# Mutating a minibinder against the helicase YoaA

The target is the DinG family ATP-dependent helicase YoaA from *Staphylococcus*.

Target sequence, possibly a single domain: MGMATYAVVDLETTGNQLDFDDIIQIGITFVRNNQIIDTYHSMIRTNLEIPPFIQALTSIEENMLQQAPYFNQVAQEIYDKIKDCIFVAHNVDFDLNFIKKAFKDCNIQYRPKKVIDTLEIFKIAFPTDKSYH

Starting binder sequence: NIKEKMEKLLEKIKKYDEEAYKELKKRFEELEKEEKKAKSKKEKKKLKEKYRELFYILIVALIELRAKR

This is the structural model for those sequences.
């Protein structure tokens, strides 16, 4: 029985403004049949300055990105890995919109057929916890 | 606290599928045993990653179990 593969995506960015900020780290965990079947991780180089607040929050400094690929250099690889997966993230619109824009800038249209926000699961599992991150 | 969240996820999974719960709980307990043995910085970092991975497995498991209802 072929089970769906879930791509659990975690992004770090230079900020939260889709039109002005870049992805600087991407992590993806591929889950199928209660097993991790693959992982992907890359730092992503940007020409933007990383604000000190973001450096403190993410522990990502500009020197850590000097040898990292630009997104367009890894875009096709990432797309091929996630194009047939269920896209999963916490507060999913954030990660989904950032990755869709990054793909679009590389002339790739990423349109996952199913998108799941783990926030809904967190609300069910942790009903008394008000910090839904 | 990731371990507390993992325990609560396991409780919810148990209500849907006892067999899935038993398997995933066993994997959680195995990680706790590994944690007690871990001494080096490298071992502890690897354990953090294993906890994070199992946490995602628990989330996806609950998503799938809820979708079957």
């Amino acid at each position: 029985m072929g089970m769906a593969t879930y791509a659990v995506v975690d992004l770090e960015t230079t900020g939260n403004q889709l039109d002005f900020d870049d992805i600087i780290q991407i992590g993806i965990t591929f889950v199928r049949n209660n097993q991790i079947i693959d992982t992907y991780h890359s730092m992503i180089r940007t020409n933007l300055e990383i604000p000190p607040f973001i450096q403190a929050l993410t522990s990502i400094e500009e020197n850590m990105l000097q040898q990292a690929p630009y997104f367009n250099q890894v875009a096709q690889e990432i797309y091929d890995k996630i194009k047939d997966c269920i896209f999963v993230a916490h507060n999913v619109d954030f990660d989904l919109n950032f990755i869709k824009k990054a793909f679009k800038d590389c002339n790739i249209q990423y349109r996952p057929k199913k998108v799941i926000d783990t926030l809904e699961i967190f609300k069910i599992a942790f009903p008394t916890d008000k910090s839904y991150h | 606290n990731i371990k507390e969240k993992m325990e609560k996820l396991l409780e919810k999974i148990k209500k849907y599928d006892e067999e899935a719960y038993k398997e995933l709980k066993k994997r959680f307990e195995e990680l706790e045993k590994e944690e007690k043995k871990a001494k080096s910085k490298k071992e502890k970092k690897k354990l953090k990653e294993k906890y994070r991975e199992l946490f995602y497995i628990l989330i996806v498991a609950l998503i799938e179990l809820r979708a079957k209802r």

All structures and outcomes here are computed predictions rather than measurements, and real binding may differ.

## Candidate 1: Tyr56→Phe

Tyr56, in helix 3 of the binder, rests against target Val8. The binder bearing Tyr56→Phe is predicted to underperform the starting design, which is retained.

Phe56 makes no steady target contact, although binder Leu24 now meets target Asn34. Since the mutation removes only a hydroxyl, the result suggests that a polar group is useful here.

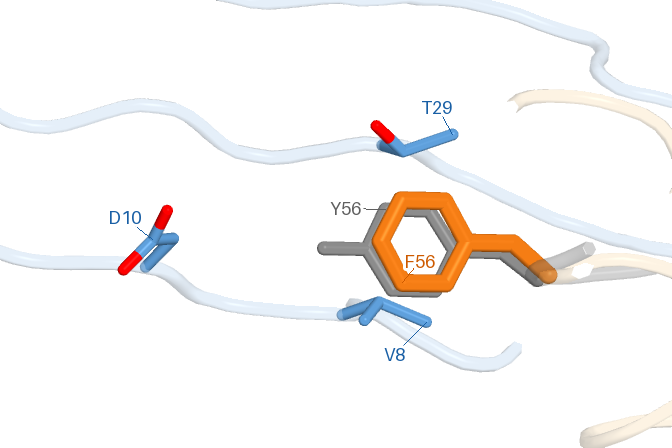
Tyr56→Phe near target Val8, Asp10 and Thr29, with the old side chain in gray, the new one in orange and target residues in blue. The close-ups each come from a single predicted structure, whose polar contacts are dashed; some don't hold up in repeat predictions, and the text doesn't count them.

## Candidate 2: Ile57→Trp

Binder Ile57 lies against target Asn34, Gln35 and Ile36. In summary, Ile57→Trp is a large predicted setback, and it is discarded.

The binder can no longer be placed confidently on the target, so there are no new contacts to interpret. The indole ring may be too large for the available space.

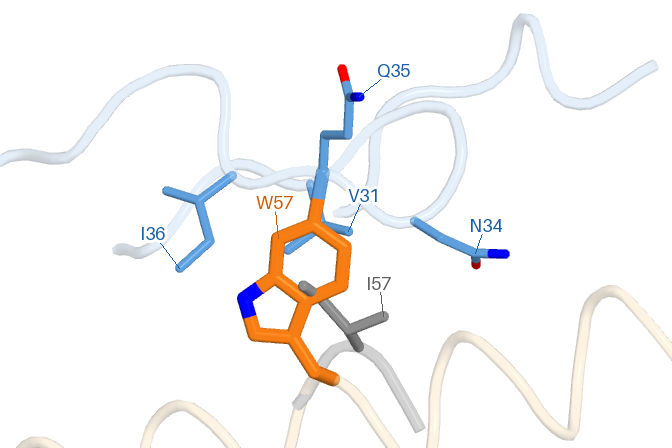
Ile57→Trp with target Val31, Asn34, Gln35 and Ile36.

## Candidate 3: Ala61→Trp

One helical turn along, binder Ala61 just grazes Asn34 in a target loop. The binding outlook for Ala61→Trp is predicted to be strongly negative, so alanine stays.

Again, no reliable arrangement of the complex emerges. A lightly touching alanine can look like an opportunity to add bulk, but it may instead mark a place where little else fits.

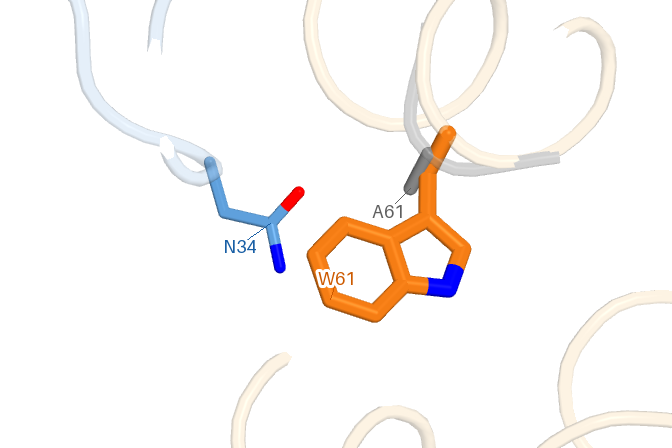
Ala61→Trp laid onto the earlier design's pose, beside target Asn34.

## Candidate 4: Tyr56→Asn

This mutation replaces the binder ring that contacts target Val8 with a short amide. The binder bearing Tyr56→Asn is predicted to outperform the starting design and becomes the best design so far.

Asn56 only brushes target Val8 and Thr29, so contacts alone do not explain the gain. Taken with the phenylalanine result, it suggests that this site favors polarity and has no need for an aromatic ring.

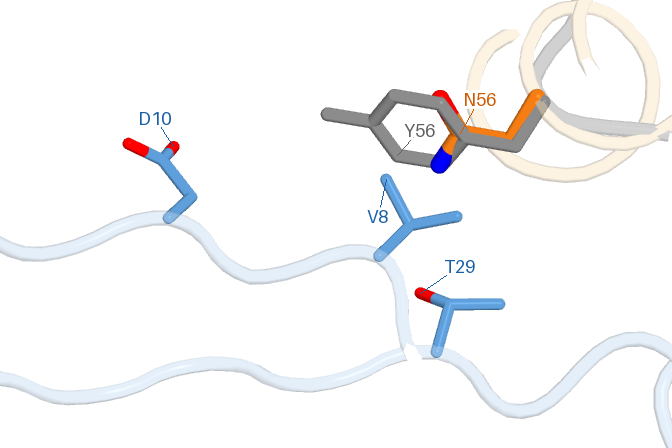
Tyr56→Asn with target Val8, Asp10 and Thr29.

## Candidate 5: Ile57→Trp

With Asn56 in place, tryptophan again replaces binder Ile57, which touches target Asn34, Gln35 and Ile36. The prediction amounts to a large setback, and Ile57 is kept.

As before, the binder finds no convincing placement. Shrinking the neighboring side chain apparently does not make room for the indole.

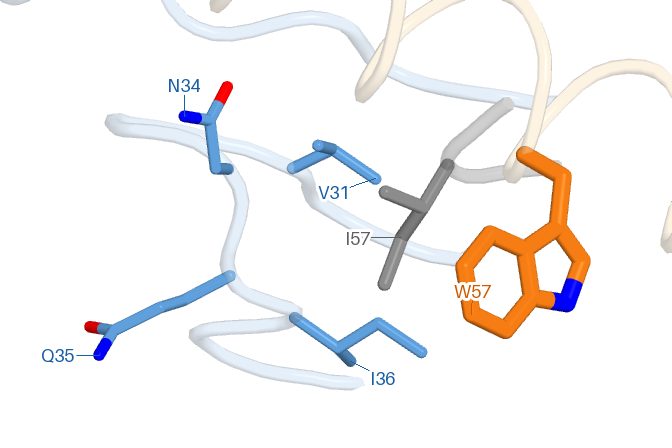
Ile57→Trp in the Asn56 binder, with target Val31, Asn34, Gln35 and Ile36.

## Candidate 6: Lys5→Leu

Lys5, in binder helix 1, leans on target Phe126. The computed binding outlook for Lys5→Leu is negative, and the mutation is dropped.

Leu5 has no lasting target contact. Binder Lys8 gains a salt bridge to target Asp129, and binder Lys12 a hydrogen bond to the backbone of target Ala125. Binder Leu9 trades target Ala125 for Phe122, while binder Leu62 loses target Ile121. Leucine may lack the reach that lets lysine lie along the aromatic ring.

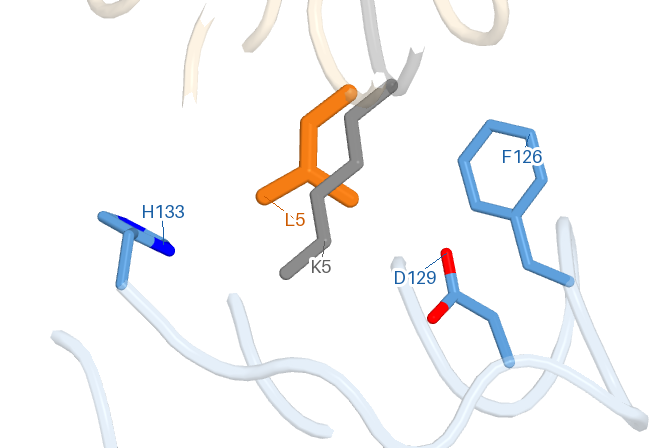
Lys5→Leu with target Phe126, Asp129 and His133.

## Candidate 7: Ile57→Val

Binder Ile57, against target Asn34, Gln35 and Ile36, is now shortened by one carbon. The binder bearing Ile57→Val is predicted to outperform the best design so far by a wide margin. Val57 is carried forward with Asn56.

Val57 nestles against target Val31, Asn34 and Ile36. Binder Asn56 now packs against target Val8 and hydrogen bonds to target Thr29, and binder Lys5 gains a salt bridge to target Asp129. Valine probably lets the helix settle more snugly while keeping a branched hydrophobic contact, which also fits the tryptophan results.

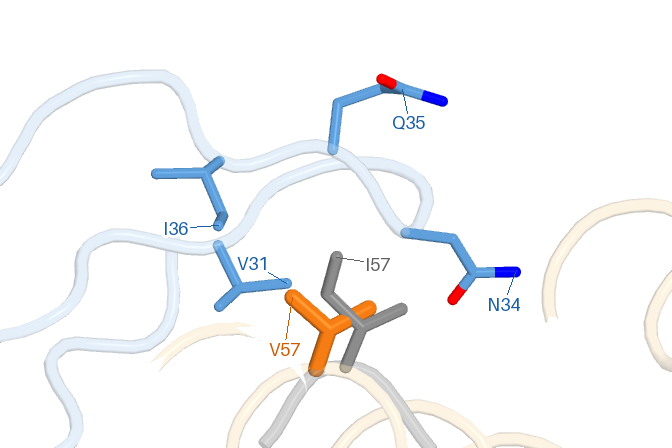
Ile57→Val with target Val31, Asn34, Gln35 and Ile36.

## Candidate 8: Glu30→Ala

Glu30, in binder helix 2, has no consistent contact with the target. In summary, Glu30→Ala is predicted to be neutral, and it is not adopted.

Ala30 makes no steady contact either, so the charge here seems to matter little to the interface.

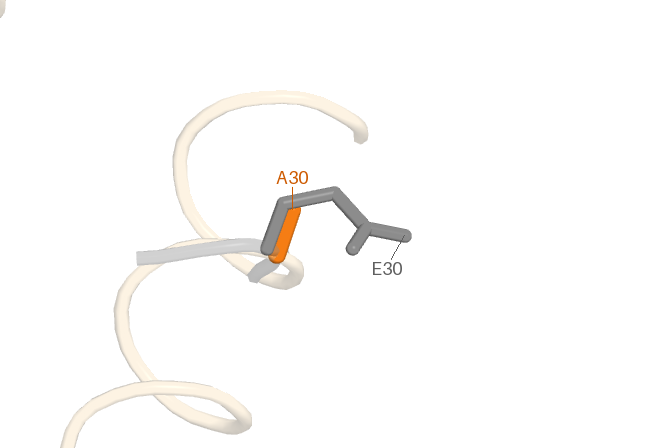
Glu30→Ala, with no target residue close enough to draw.

## Candidate 9: Lys5→Thr

Binder Lys5 now both touches target Phe126 and pairs with target Asp129. The predicted binding outlook for Lys5→Thr is strongly negative, so lysine remains.

Thr5 contacts target Phe122 instead. Binder Lys12 gains a hydrogen bond to the backbone of target Ala125, but binder Leu9 loses that alanine, and binder Glu64 loses its hydrogen bond to target Tyr6. As with leucine, a shorter, uncharged side chain seems to unsettle contacts well beyond its own.

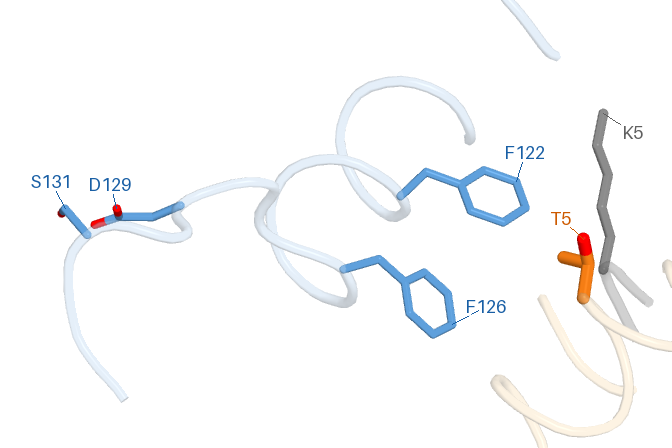
Lys5→Thr with target Phe122, Phe126, Asp129 and Ser131.

## Candidate 10: Ala61→Met

Binder Ala61, in glancing contact with target Asn34, receives a long, flexible side chain. The binder bearing Ala61→Met is predicted to fall far below the best design so far and is set aside.

Met61 does press against target Asn34, but the salt bridge from binder Lys5 to target Asp129 disappears. Both methionine and tryptophan may prop the helix away from the target. A closer local contact need not make a better complex.

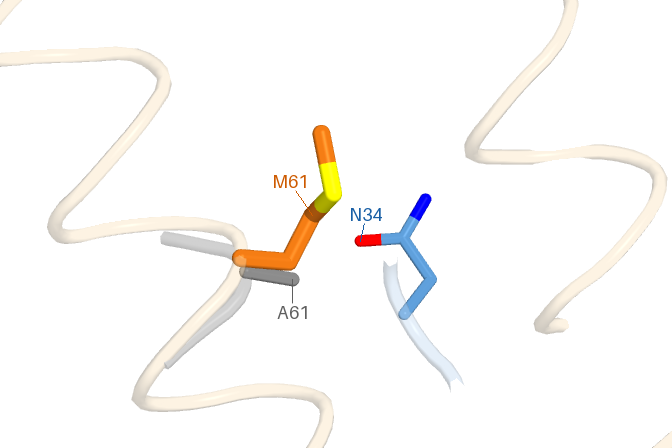
Ala61→Met beside target Asn34.

## Candidate 11: Lys8→Arg

Lys8, in binder helix 1, lies against target Phe126. The prediction for Lys8→Arg amounts to a neutral change, and lysine is kept.

Arg8 makes the same contact. Both side chains are long and positively charged, which probably makes them interchangeable here.

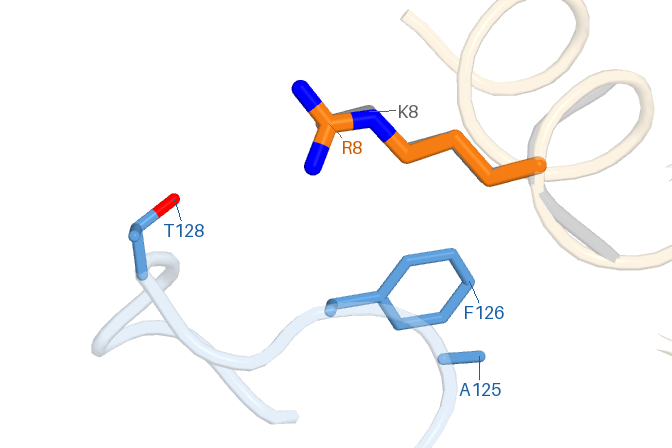
Lys8→Arg with target Ala125, Phe126 and Thr128.

## Candidate 12: Leu47→Ile

Leu47 sits in binder helix 3 without a steady target partner. The expected binding outlook for Leu47→Ile is neutral, and the design is unchanged.

Ile47 likewise stays off the target, and the change in branching appears to be tolerated.

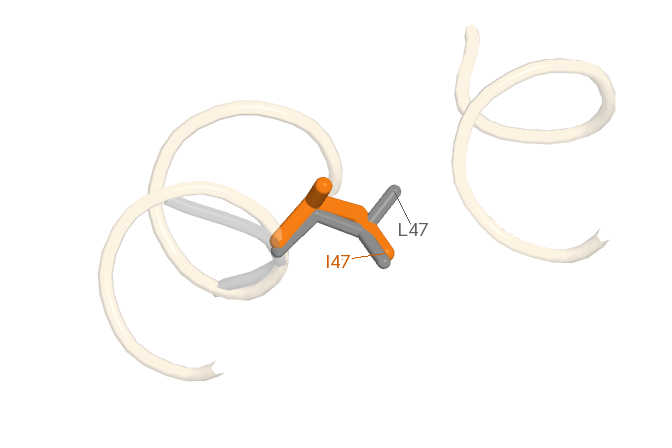
Leu47→Ile, with no target residue within drawing range.

## Candidate 13: Leu58→Val

Binder Leu58 lies between interface residues but makes no stable target contact itself. The binder bearing Leu58→Val is predicted to underperform the best design so far, so leucine stays.

Val58 also has no target partner, and binder Lys5 loses its salt bridge to target Asp129. Direct contacts do not explain the result. Valine, smaller and less favorable in helices, may support the binder's own fold less well.

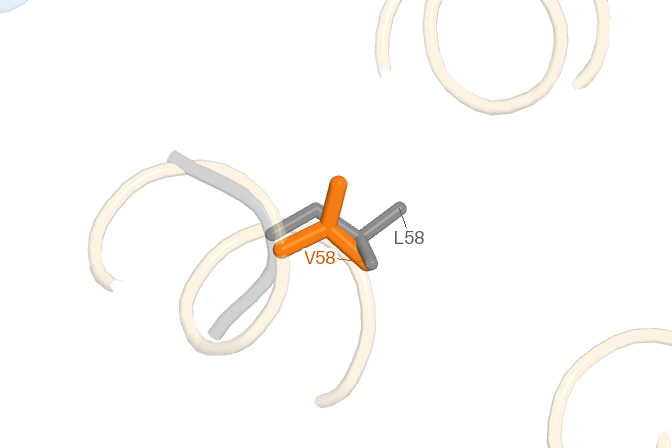
Leu58→Val, with no target residue near enough to show.

## Candidate 14: Lys41→Ala

Lys41, in binder helix 3, does not steadily engage the target. In summary, Lys41→Ala is computed to be neutral and is not carried forward.

Ala41 gains no contact. The salt bridge between binder Lys5 and target Asp129 vanishes here too, without evident cost, so its loss alone is unlikely to explain the earlier setbacks.

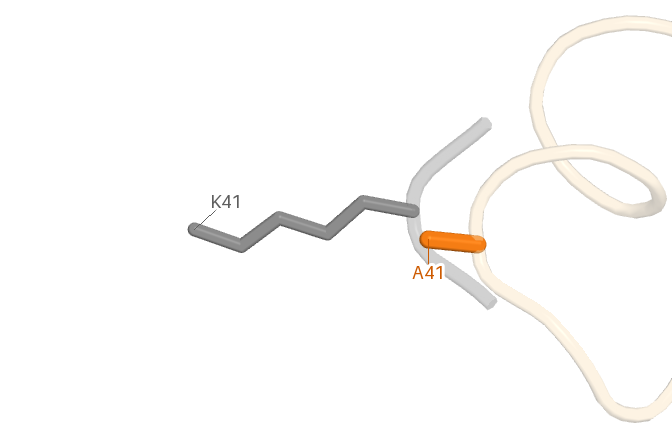
Lys41→Ala, with no target residue close enough to appear.

## Candidate 15: Arg66→Ile

Arg66, near the end of binder helix 3, rests on target Ile124. The modelled binding outlook for Arg66→Ile is neutral, and arginine is retained.

Ile66 only skims target Ile121 and Ala125, and binder Leu9 loses target Ala125. Binder Lys5 leaves target Phe126 and Asp129, packing against target Ser131 and forming hydrogen bonds with it and target Tyr132. These gains and losses may roughly cancel.

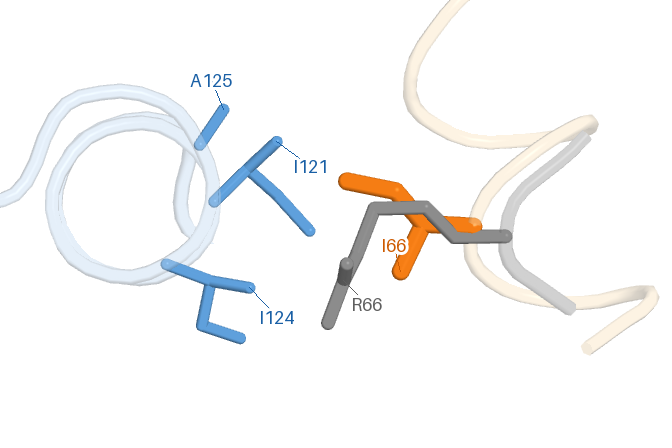
Arg66→Ile with target Ile121, Ile124 and Ala125.

## Candidate 16: Glu64→Tyr

Glu64, in binder helix 3, lies against target Tyr6 and hydrogen bonds to it. Overall, Glu64→Tyr is a large predicted setback and is rejected.

Tyr64 loses the hydrogen bond and scarcely meets target Tyr6. A carboxylate is a good acceptor for a tyrosine hydroxyl, and the bulky replacement probably cannot reproduce that geometry.

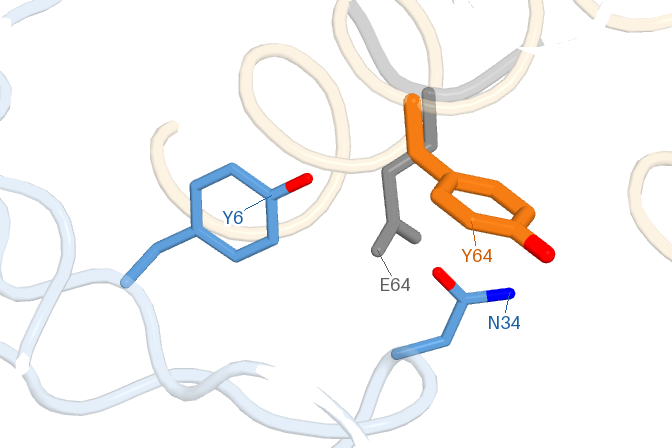
Glu64→Tyr with target Tyr6 and Asn34.

## Candidate 17: Leu62→Glu

Leu62, in binder helix 3, contacts Ile121 on a target helix. The predicted binding outlook for Leu62→Glu is strongly negative, so leucine is kept.

Glu62 makes only marginal contact with target Ile121. Binder Lys5, Leu9 and Ile59 also lose their contacts with target Asp129, Ala125 and Phe122, respectively. The likely cause is the cost of drawing a charge out of water into a hydrophobic patch.

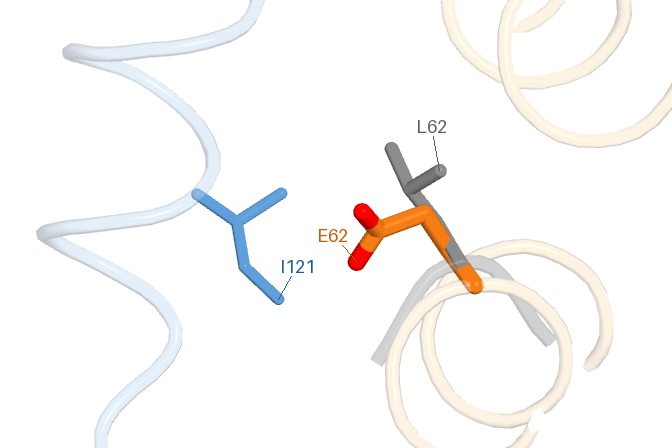
Leu62→Glu beside target Ile121.

## Candidate 18: Arg66→Glu

This mutation reverses the charge of binder Arg66, which touches target Ile124. The binder bearing Arg66→Glu is predicted to perform like the best design so far and does not replace it.

Glu66 lies against target Ile121 and Ile124. Unlike position 62, this site is probably exposed enough for the carbon chain to touch the target while the charge stays in water.

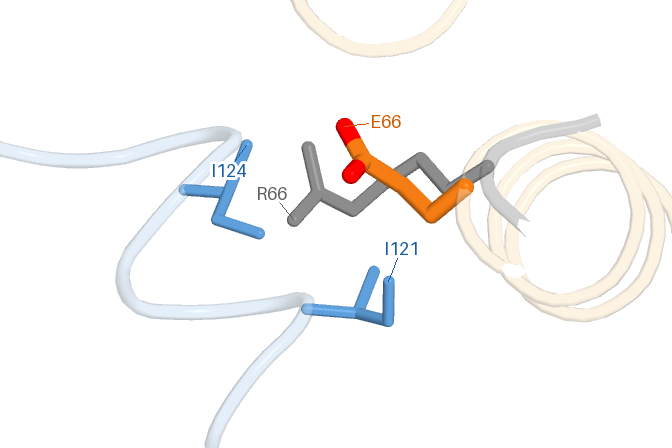
Arg66→Glu with target Ile121 and Ile124.

## The final design: Tyr56→Asn + Ile57→Val

The best design overall carries Tyr56→Asn + Ile57→Val. It is predicted to bind far better than the starting design, and its interface is modelled with confidence.

Final binder sequence: NIKEKMEKLLEKIKKYDEEAYKELKKRFEELEKEEKKAKSKKEKKKLKEKYRELFNVLIVALIELRAKR

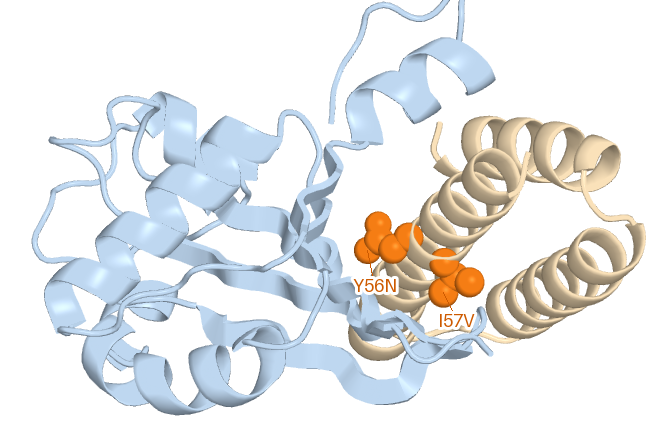
The final complex, with the target in pale blue, the binder in pale orange and the side chains from Tyr56→Asn + Ile57→Val as orange spheres.

## What this target wants from a binder

The predictions favor a closely fitting helix 3. Facing the target's strands, they prefer a small polar residue at binder position 56, where asparagine can hydrogen bond to target Thr29, and a compact hydrophobic one, valine, at 57. They also favor keeping binder Ala61 beside target Asn34 and binder Glu64 as a partner for target Tyr6.

Hydrophobic binder residues Phe55, Ile59, Leu62 and Ile63 cover the target surface around Ile121 and Phe122, while binder Val60 meets target Tyr6 and Val31. Of these, only Leu62 is tested by mutation. Helix 1 adds contacts around target Phe126, with long, positive side chains favored at binder position 5 and acceptable at 8.

Binder positions 30, 41, 47 and 66 tolerate the replacements tried, without predicted gain. The predictions disfavor bulk at 57 or 61, phenylalanine at 56, shorter uncharged residues at 5, a negative charge at 62, tyrosine at 64, and valine at 58, even though that position makes no steady contact with the target.